The target was a phage gp6-like head-tail connector protein.

Target sequence: MVNLNNSPVSLEEFKQHLRIFHDMQDSNLTTMLLAAVGSVEKFTGVDFAVDYKDNVPYQLKAAILLTAGRLFENPTDAMDGIPTVAQNLIRDFRWEK

Starting nanobody, numbered sequentially along the chain: QVQLVETGGGSVQAGDSLTLSCAASERTLDNYIMGWYRQVPGKEREPVAALFVRSGKTNYADSVEGRFTISRDNAKNTMYLRMSSLKPEDTAVYYCAAKDLLNPPSGFDYWGQGTQVTVSS

Structure prediction before any mutation:
């Protein structure tokens, strides 16, 4: 199970991506980040807590950041999984491809 | 270089069970996805099931979920596909394959030679 301690993208990495330099939204940002990790796990079939450990490819990290960033910018957007750019970046990481 | 060899194919009746085996060379495949694909002549090769070697997490195509079970014996470096409740539409050449998790190519890195499964009515 992925949590902040084993997340492939840290909360600090996500905050840097958003250019947020304070801690006042950390709880909300954590929720968005972990939801994005879950969405990328669903898209690929991987288990980030085990499959990659400390060796997560940059394409997967980027897809997580793009997905979490979309949640932050568009919290009420009805989305079909992860952004198209993220899907294209990590398509070869999917179990069936 | 990983070599994959399928065995266990054959002809069976609808409703029967059959288990395919995929023996891998002596190399460790911890950072790989291993899976089964099938192809009917004139059609594209389609995914059947896959296993993430490190986590053991399994994934199945909708058409086989609940009927097929993928597993792996780490000690023997062998992957299995247990097929039950076989239907004529399961008739195909079955391939095992392996793909690097860290830097996956388009498609799979390694493929076996294939083994024929034929299911008669």
């Amino acid at each position: 199970m992925v949590n902040l301690n084993n997340s492939p993208v840290s909360l600090e990495e996500f905050k840097q991506h958003l250019r947020i330099f304070h801690d006042m939204q950390d709880s909300n940002l954590t929720t968005m980040l972990l939801a994005a990790v879950g969405s990328v796990e669903k898209f690929t079939g991987v288990d980030f807590a085990v499959d990659y450990k400390d060796n997560v490819p940059y394409q997967l990290k980027a897809a997580i950041l793009l997905t979490a960033g979309r949640l932050f910018e568009n919290p009420t957007d009805a989305m079909d999984g992860i952004p198209t750019v993220a899907q294209n970046l990590i398509r070869d990481f999917r179990w069936e491809k | 270089q990983v070599q994959l060899v399928e065995t266990g194919g054959g002809s069976v009746q609808a409703g029967d069970s059959l288990t395919l085996s995929c023996a891998a060379s002596e190399r460790t495949l911890d950072n790989y996805i291993m899976g089964w694909y099938r192809q009917v002549p004139g059609k594209e090769r389609e995914p059947v099931a896959a296993l993430f070697v490190r986590s053991g997490k399994t994934n199945y195509a909708d058409s086989v979920e609940g009927r097929f079970t993928i597993s792996r014996d780490n000690a023997k470096n062998t992957m299995y596909l247990r097929m039950s409740s076989l239907k004529p539409e399961d008739t195909a050449v079955y391939y095992c394959a392996a793909k690097d998790l860290l830097n996956p190519p388009s498609g799979f890195d390694y493929w076996g030679q294939g083994t024929q499964v034929t299911v008669s009515s």

All structures and outcomes here were computed from models of the interface, and none was measured.

## Design 1: F52I/R54K/S55A

In the binder's CDR2, F52 lay against target G45, V46, D51 and W95, while R54 and S55 touched target V50 and D51. S55 also hydrogen-bonded to D51 through both backbone and side chain. Predicted binding was far weaker, with no reliable pose. Alanine lacks serine's hydroxyl, a possible cause, though the three substitutions could not be separated.

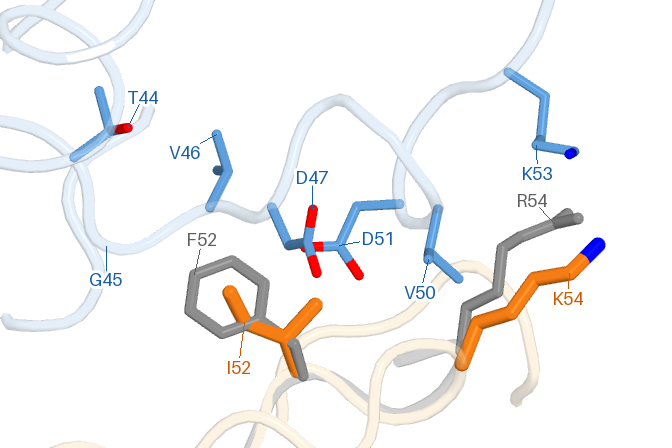
F52I/R54K on the earlier pose near target V46, V50 and D51, with old side chains gray, new ones orange and target residues blue. In every panel, a dashed line is a polar contact in that particular model; some don't hold up in repeat predictions, and the text doesn't count them.

## Design 2: F52E/N59F/L102F

Again from the start, this design replaced F52, its CDR2 neighbor N59, which touched target W95, and CDR3's L102, which touched target Y52 and N55. The modelled interface deteriorated sharply, leaving the binder's placement uncertain. Glutamate may have been repelled by target D51.

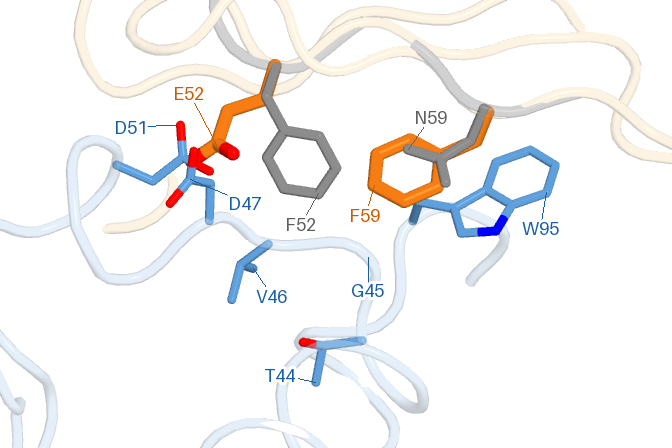
F52E/N59F on the earlier pose, with target G45, D51 and W95.

## Design 3: L101I/F108Y

In CDR3, L101 rested on target Y52 and hydrogen-bonded to it through the backbone, while F108 lay against target K97. The result was a predicted gain, making this the best design so far.

I101 kept the Y52 contacts and also reached target D51. Y108 packed against target W95 and hydrogen-bonded to its backbone. Tyrosine's added hydroxyl plausibly helped, although either substitution could have contributed.

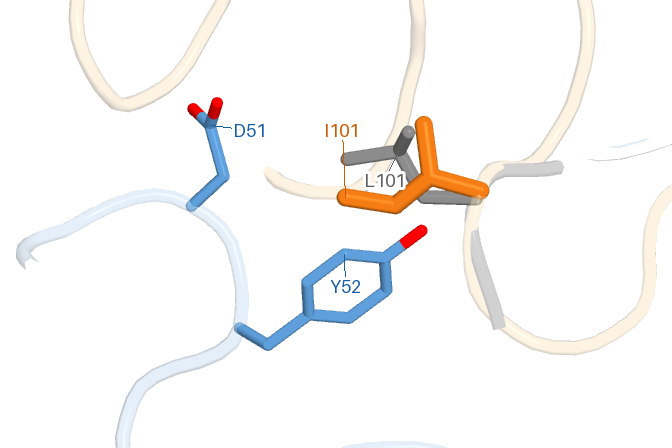
L101I beside target D51 and Y52.

## Design 4: I33L/F52S/N59Y

I33 in CDR1 only grazed target W95. F52 still covered the patch between target G45, V46, D51 and W95, and N59 by now touched G45 and W95, with a hydrogen bond to the G45 backbone. The modelled interface improved, and all three substitutions were carried forward.

L33 settled against W95, S52 traded the ring's packing for a hydrogen bond to D51, and Y59 kept asparagine's contacts. Binder R54 also moved away from the like charge of target K53. A small hydroxyl suits an aspartate, so that bond and better coverage of W95 may have outweighed the lost ring.

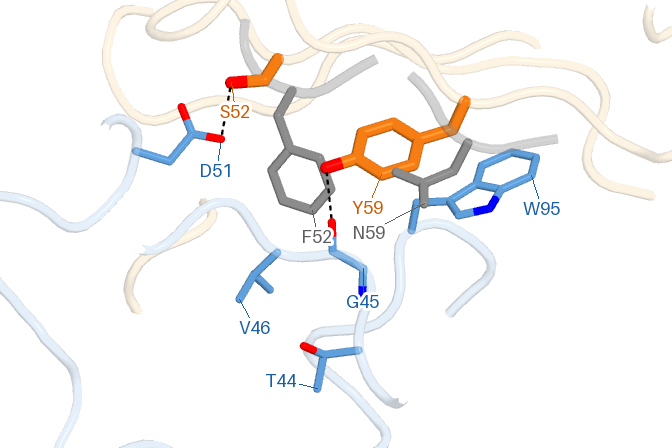
F52S/N59Y among target G45, V46, D51 and W95.

## Design 5: Y59N/K99M/L102F

Y59, against target G45 and W95, reverted to asparagine. K99 in CDR3 had hydrogen-bonded to the backbones of target D92, R94 and K97, and L102 had touched target Y52, N55 and P57. This was expected to be a stronger binder and became the best design so far.

N59 and F102 kept their predecessors' partners. M99 gave up lysine's hydrogen bonds and lay against target K97, which gained bonds from the backbone of binder P105 and from framework Y37. Removing a positive charge near target R94 and K97 may have helped, but that substitution was not isolated.

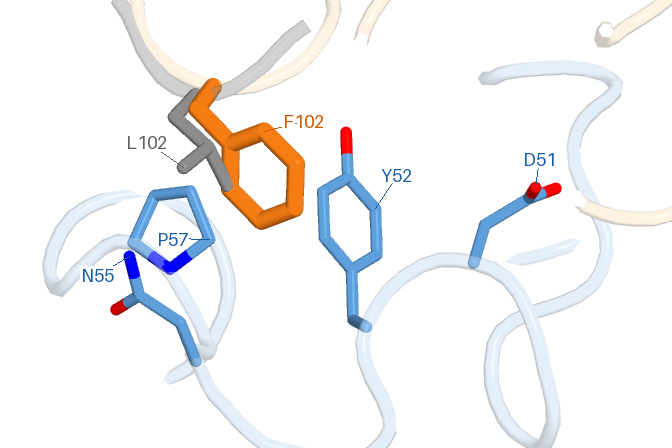
L102F with target Y52, N55 and P57.

## Design 6: S55M/K57L/N59T

Three CDR2 residues changed: S55, bonded to target D51; K57, resting on target V46; and N59, bonded to the target G45 backbone. The predicted loss was large, and no dependable pose emerged. Methionine cannot replace serine's hydroxyl, and threonine may have been too short to reach G45.

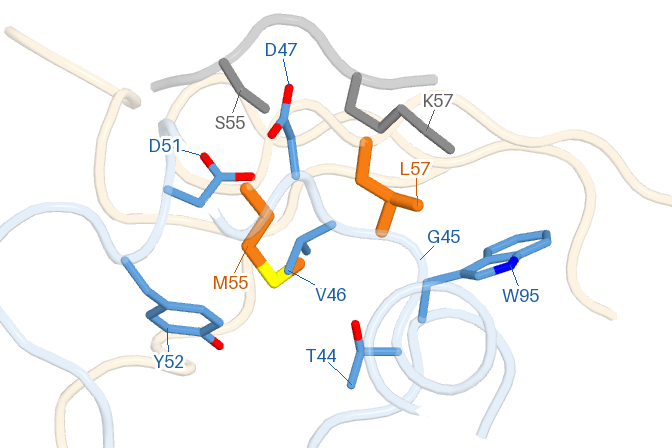
S55M/K57L on the earlier pose, near target V46, D47 and D51.

## Design 7: F102G/S106A/Y108S

In CDR3, F102 covered target Y52, N55 and P57, S106 brushed target D92 and K97, and Y108 bonded to target W95 while lying against K97. The combination was computed to be highly unfavorable.

G102 scarcely reached the target, and neither A106 nor S108 held a lasting contact. The bonds from binder Y37, P105 and G107 to target K97 also disappeared. Removing two large side chains probably left the loop poorly supported.

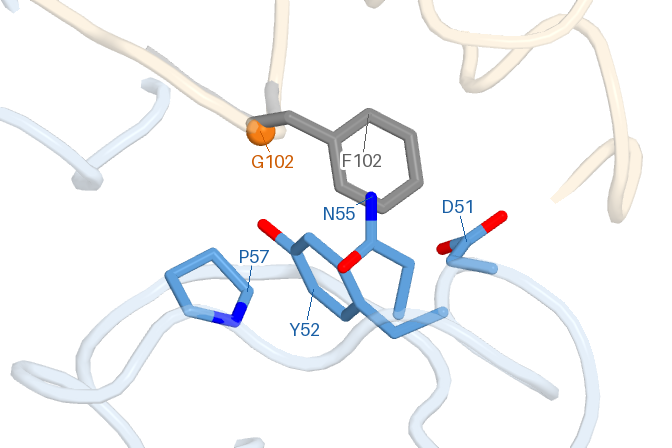
F102G beside target Y52, N55 and P57.

## Design 8: M99V/P104E/Y108D

M99 and Y108 both touched target K97, and P104 sat on target D92 and F93. Predicted binding was much weaker, and the complex could not be modelled with confidence. Glutamate would put a negative charge near D92, while valine and aspartate would offer K97 less packing surface.

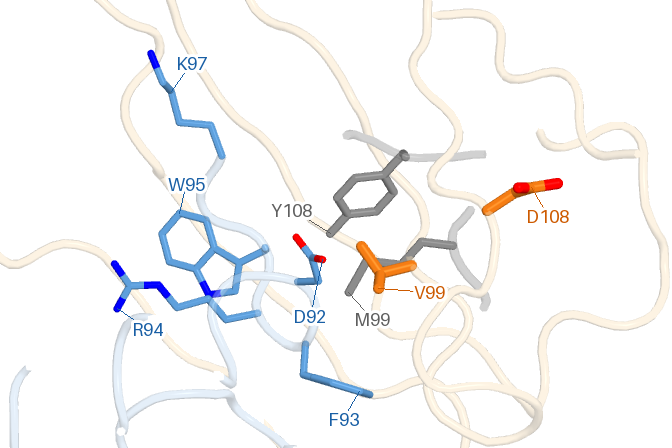
M99V/Y108D near target R94, W95 and K97.

## Design 9: A50W/S55Y/N59Y

In CDR2, A50 and N59 both touched target W95, and S55 bonded to target D51. The modelled interface deteriorated greatly and yielded no trustworthy pose. Y59 had been accommodated in design 4, so crowding by the large rings at 50 or 55 seemed the likelier cause.

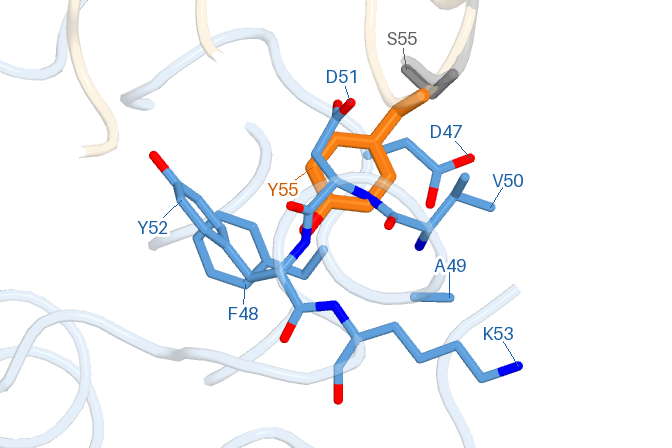
S55Y on the earlier pose, with target D47, V50 and D51.

## Design 10: M99R/I101L/F102Y

M99 touched target K97, I101 touched target D51 and Y52, and F102 spanned target Y52, N55 and P57. This was expected to be a weaker binder.

R99 hydrogen-bonded to the target R94 backbone but brought its positive charge close to K97. L101 kept the same contacts, whereas Y102 lost P57. Repulsion at 99 would fit the earlier gain when lysine was removed, though the other substitutions may have shared the cost.

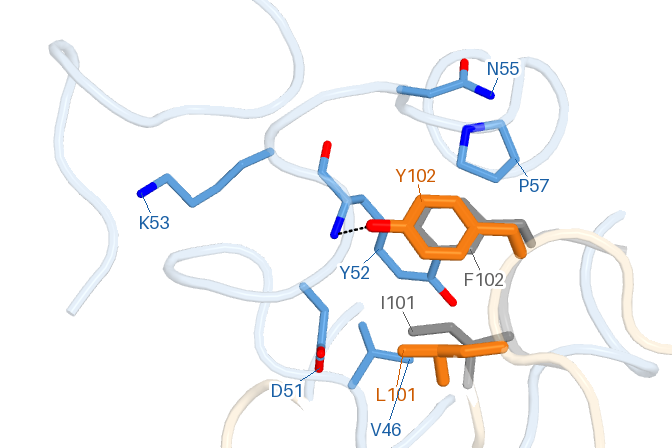
F102Y/I101L near target D51, Y52, N55 and P57.

## Design 11: L33M/K57N/P105K

L33 rested on target W95, K57 on target V46, and the P105 backbone bonded to target K97. A large predicted loss followed, without a credible pose. Replacing proline may have loosened CDR3 while adding a positive charge beside K97.

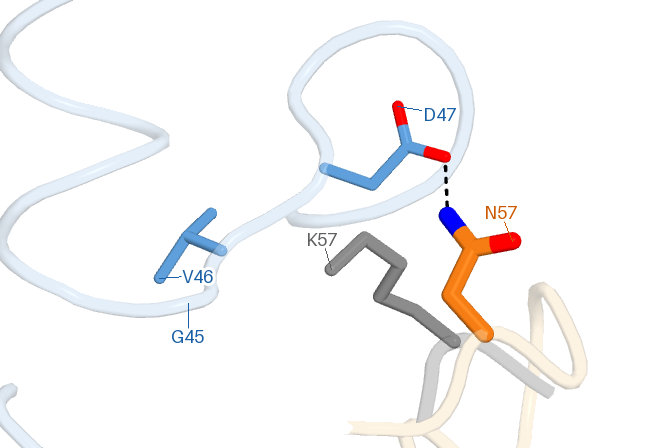
K57N with target G45, V46 and D47.

## Design 12: S52Y/S55L

Both binder serines hydrogen-bonded to target D51. Replacing them was computed to be strongly unfavorable, and the pose was unresolved. Position 52 had held an aromatic ring in the starting design, so bulk there was an incomplete explanation. Losing both short hydroxyl side chains around D51 was a more plausible one.

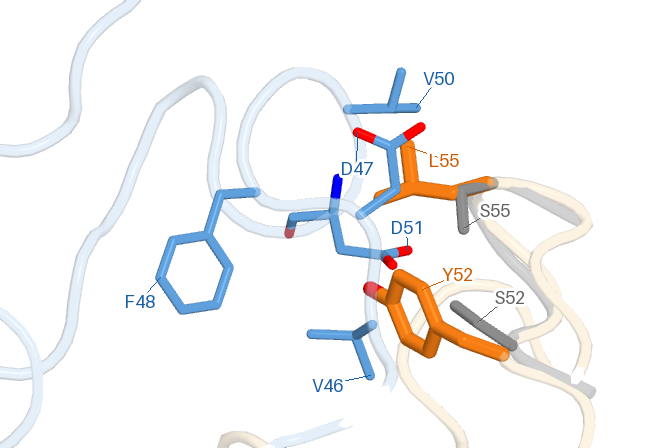
S55L/S52Y on the earlier pose, near target V46, V50 and D51.

## Design 13: K57S/G107T/Y108L

K57 touched target V46, the G107 backbone bonded to target K97, and Y108 contacted both K97 and target W95. Predicted binding fell steeply, with no convincing placement. Leucine could not supply tyrosine's hydroxyl, and branched threonine may have distorted the loop at the former glycine.

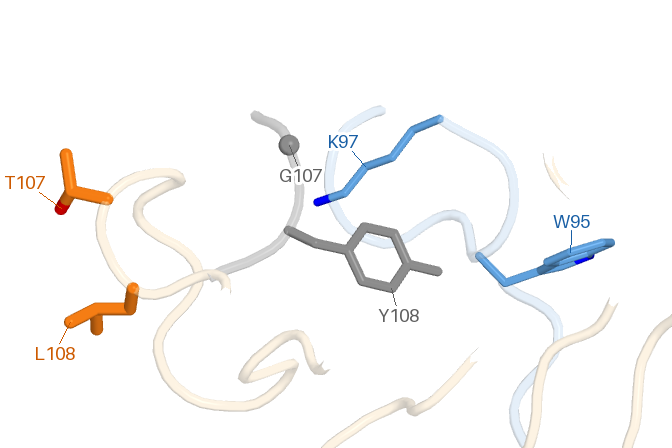
Y108L/G107T on the earlier pose, beside target W95 and K97.

## Design 14: S55I/P105E

S55 touched target D47 and V50 as well as bonding to D51, and P105 bonded to target K97. The design was expected to be a far weaker binder and had no reliable pose. Glutamate might have attracted K97, but any benefit apparently failed to offset losing serine's hydroxyl or proline's rigidity.

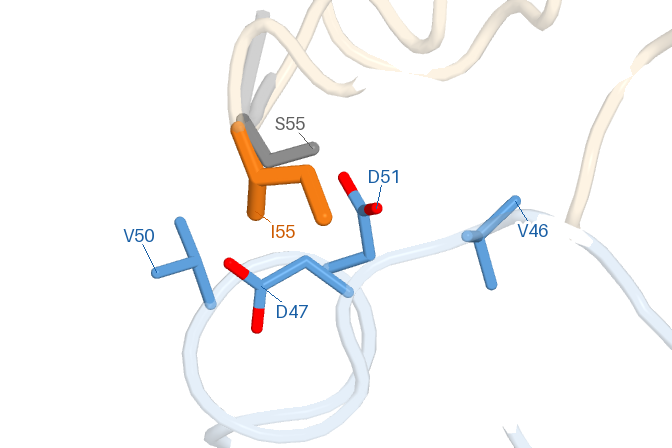
S55I on the earlier pose, among target D47, V50 and D51.

## Design 15: L33K/S52E/G107A

L33 packed against target W95, S52 bonded to target D51, and G107 bonded to target K97. The modelled interface deteriorated severely, leaving the pose in doubt. As in design 2, glutamate at 52 would face an aspartate. Lysine at 33 would also put a charge where a nonpolar side chain had met the tryptophan.

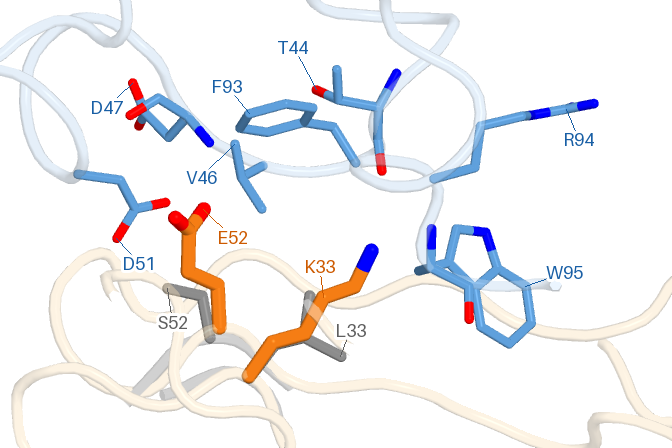
L33K/S52E on the earlier pose, with target D51 and W95.

## Design 16: S55F/G107D

These substitutions replaced two small hydrogen-bonding residues, S55 at target D51 and G107 at target K97. The outcome was a large predicted loss with no settled pose. Both positions had fared badly in other combinations, suggesting a need for serine's compact hydroxyl and perhaps glycine's backbone freedom.

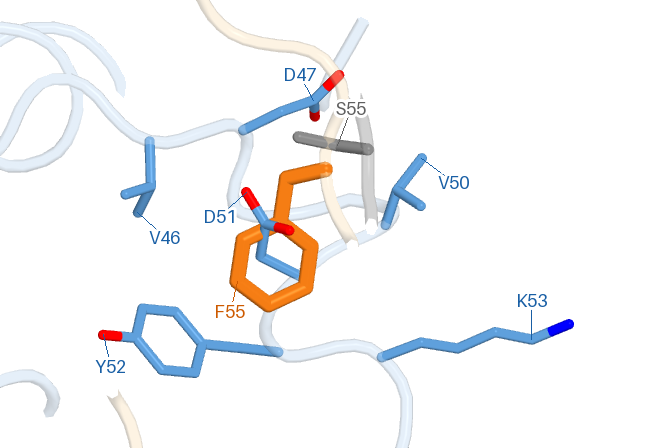
S55F on the earlier pose, near target D47, V50 and D51.

## Design 17: K57P/N59R/Y108S

K57 lay against target V46, N59 against target G45 and W95, and Y108 against target W95 and K97. The set was computed to be very unfavorable, and no confident model resulted. Proline may have disturbed the CDR2 backbone, while serine at 108 had already lost contact in design 7.

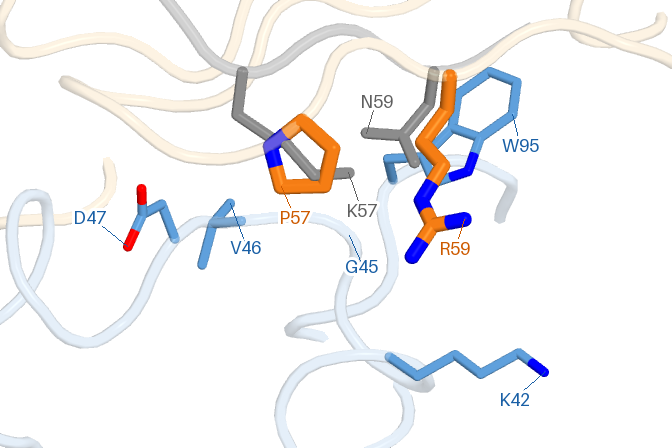
N59R/K57P on the earlier pose, with target G45, V46 and W95.

## Design 18: T28N/F102L

T28 in CDR1 had no lasting target contact, and F102 touched target Y52, N55 and P57. Predicted binding was essentially unchanged, so the best design so far was retained.

N28 also stayed off the interface, and L102 kept Y52 and N55 but lost P57. Leucine thus seemed about as suitable as phenylalanine, suggesting that design 5 owed its gain mainly to its other substitutions.

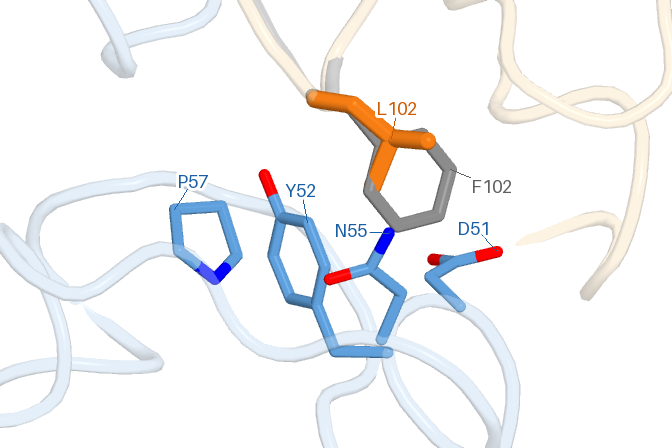
F102L beside target Y52, N55 and P57.

## What this target wants from a binder

Design 5 was the best overall, carrying I33L/F52S/K99M/L101I/L102F/F108Y. Its interface was confidently modelled, and its predicted binding was far stronger than that of the starting nanobody.

Final sequence: QVQLVETGGGSVQAGDSLTLSCAASERTLDNYLMGWYRQVPGKEREPVAALSVRSGKTNYADSVEGRFTISRDNAKNTMYLRMSSLKPEDTAVYYCAAMDIFNPPSGYDYWGQGTQVTVSS

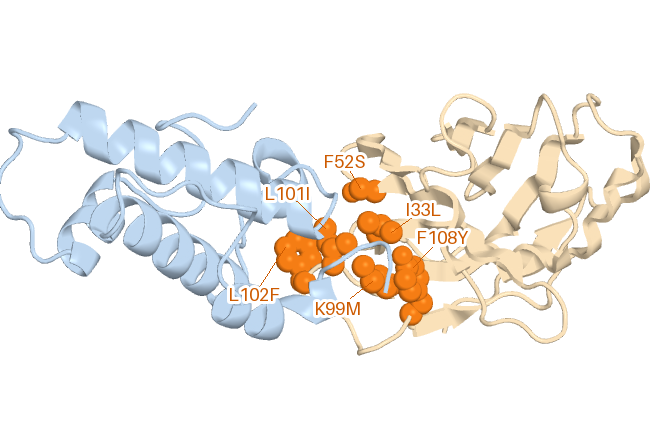
The final complex, with the target pale blue, the binder pale orange and side chains that differ from the start as orange spheres.

Around target D51, the predictions favored small hydrogen-bonding side chains, with serine at binder positions 52 and 55. Around target W95, they favored packing from binder L33, P47 and A50, with asparagine or tyrosine at 59 also bonding to the target G45 backbone. Binder K57 covered target V46.

In CDR3, the predictions favored isoleucine at 101 and leucine or phenylalanine at 102 against target Y52, and proline at 104 against target D92 and F93. At the target's C-terminus, they favored uncharged methionine at 99, tyrosine at 108 bonding to W95, and hydrogen bonds to K97 from binder Y37 and the P105 and G107 backbones.

The predictions disfavored replacing S55, putting glutamate at 52, adding positive charge near target K97, shrinking 102 to glycine, removing the ring at 108, or altering the loop's prolines and G107. Because every design combined substitutions, these preferences were inferred from patterns across designs, and none was established for a single residue.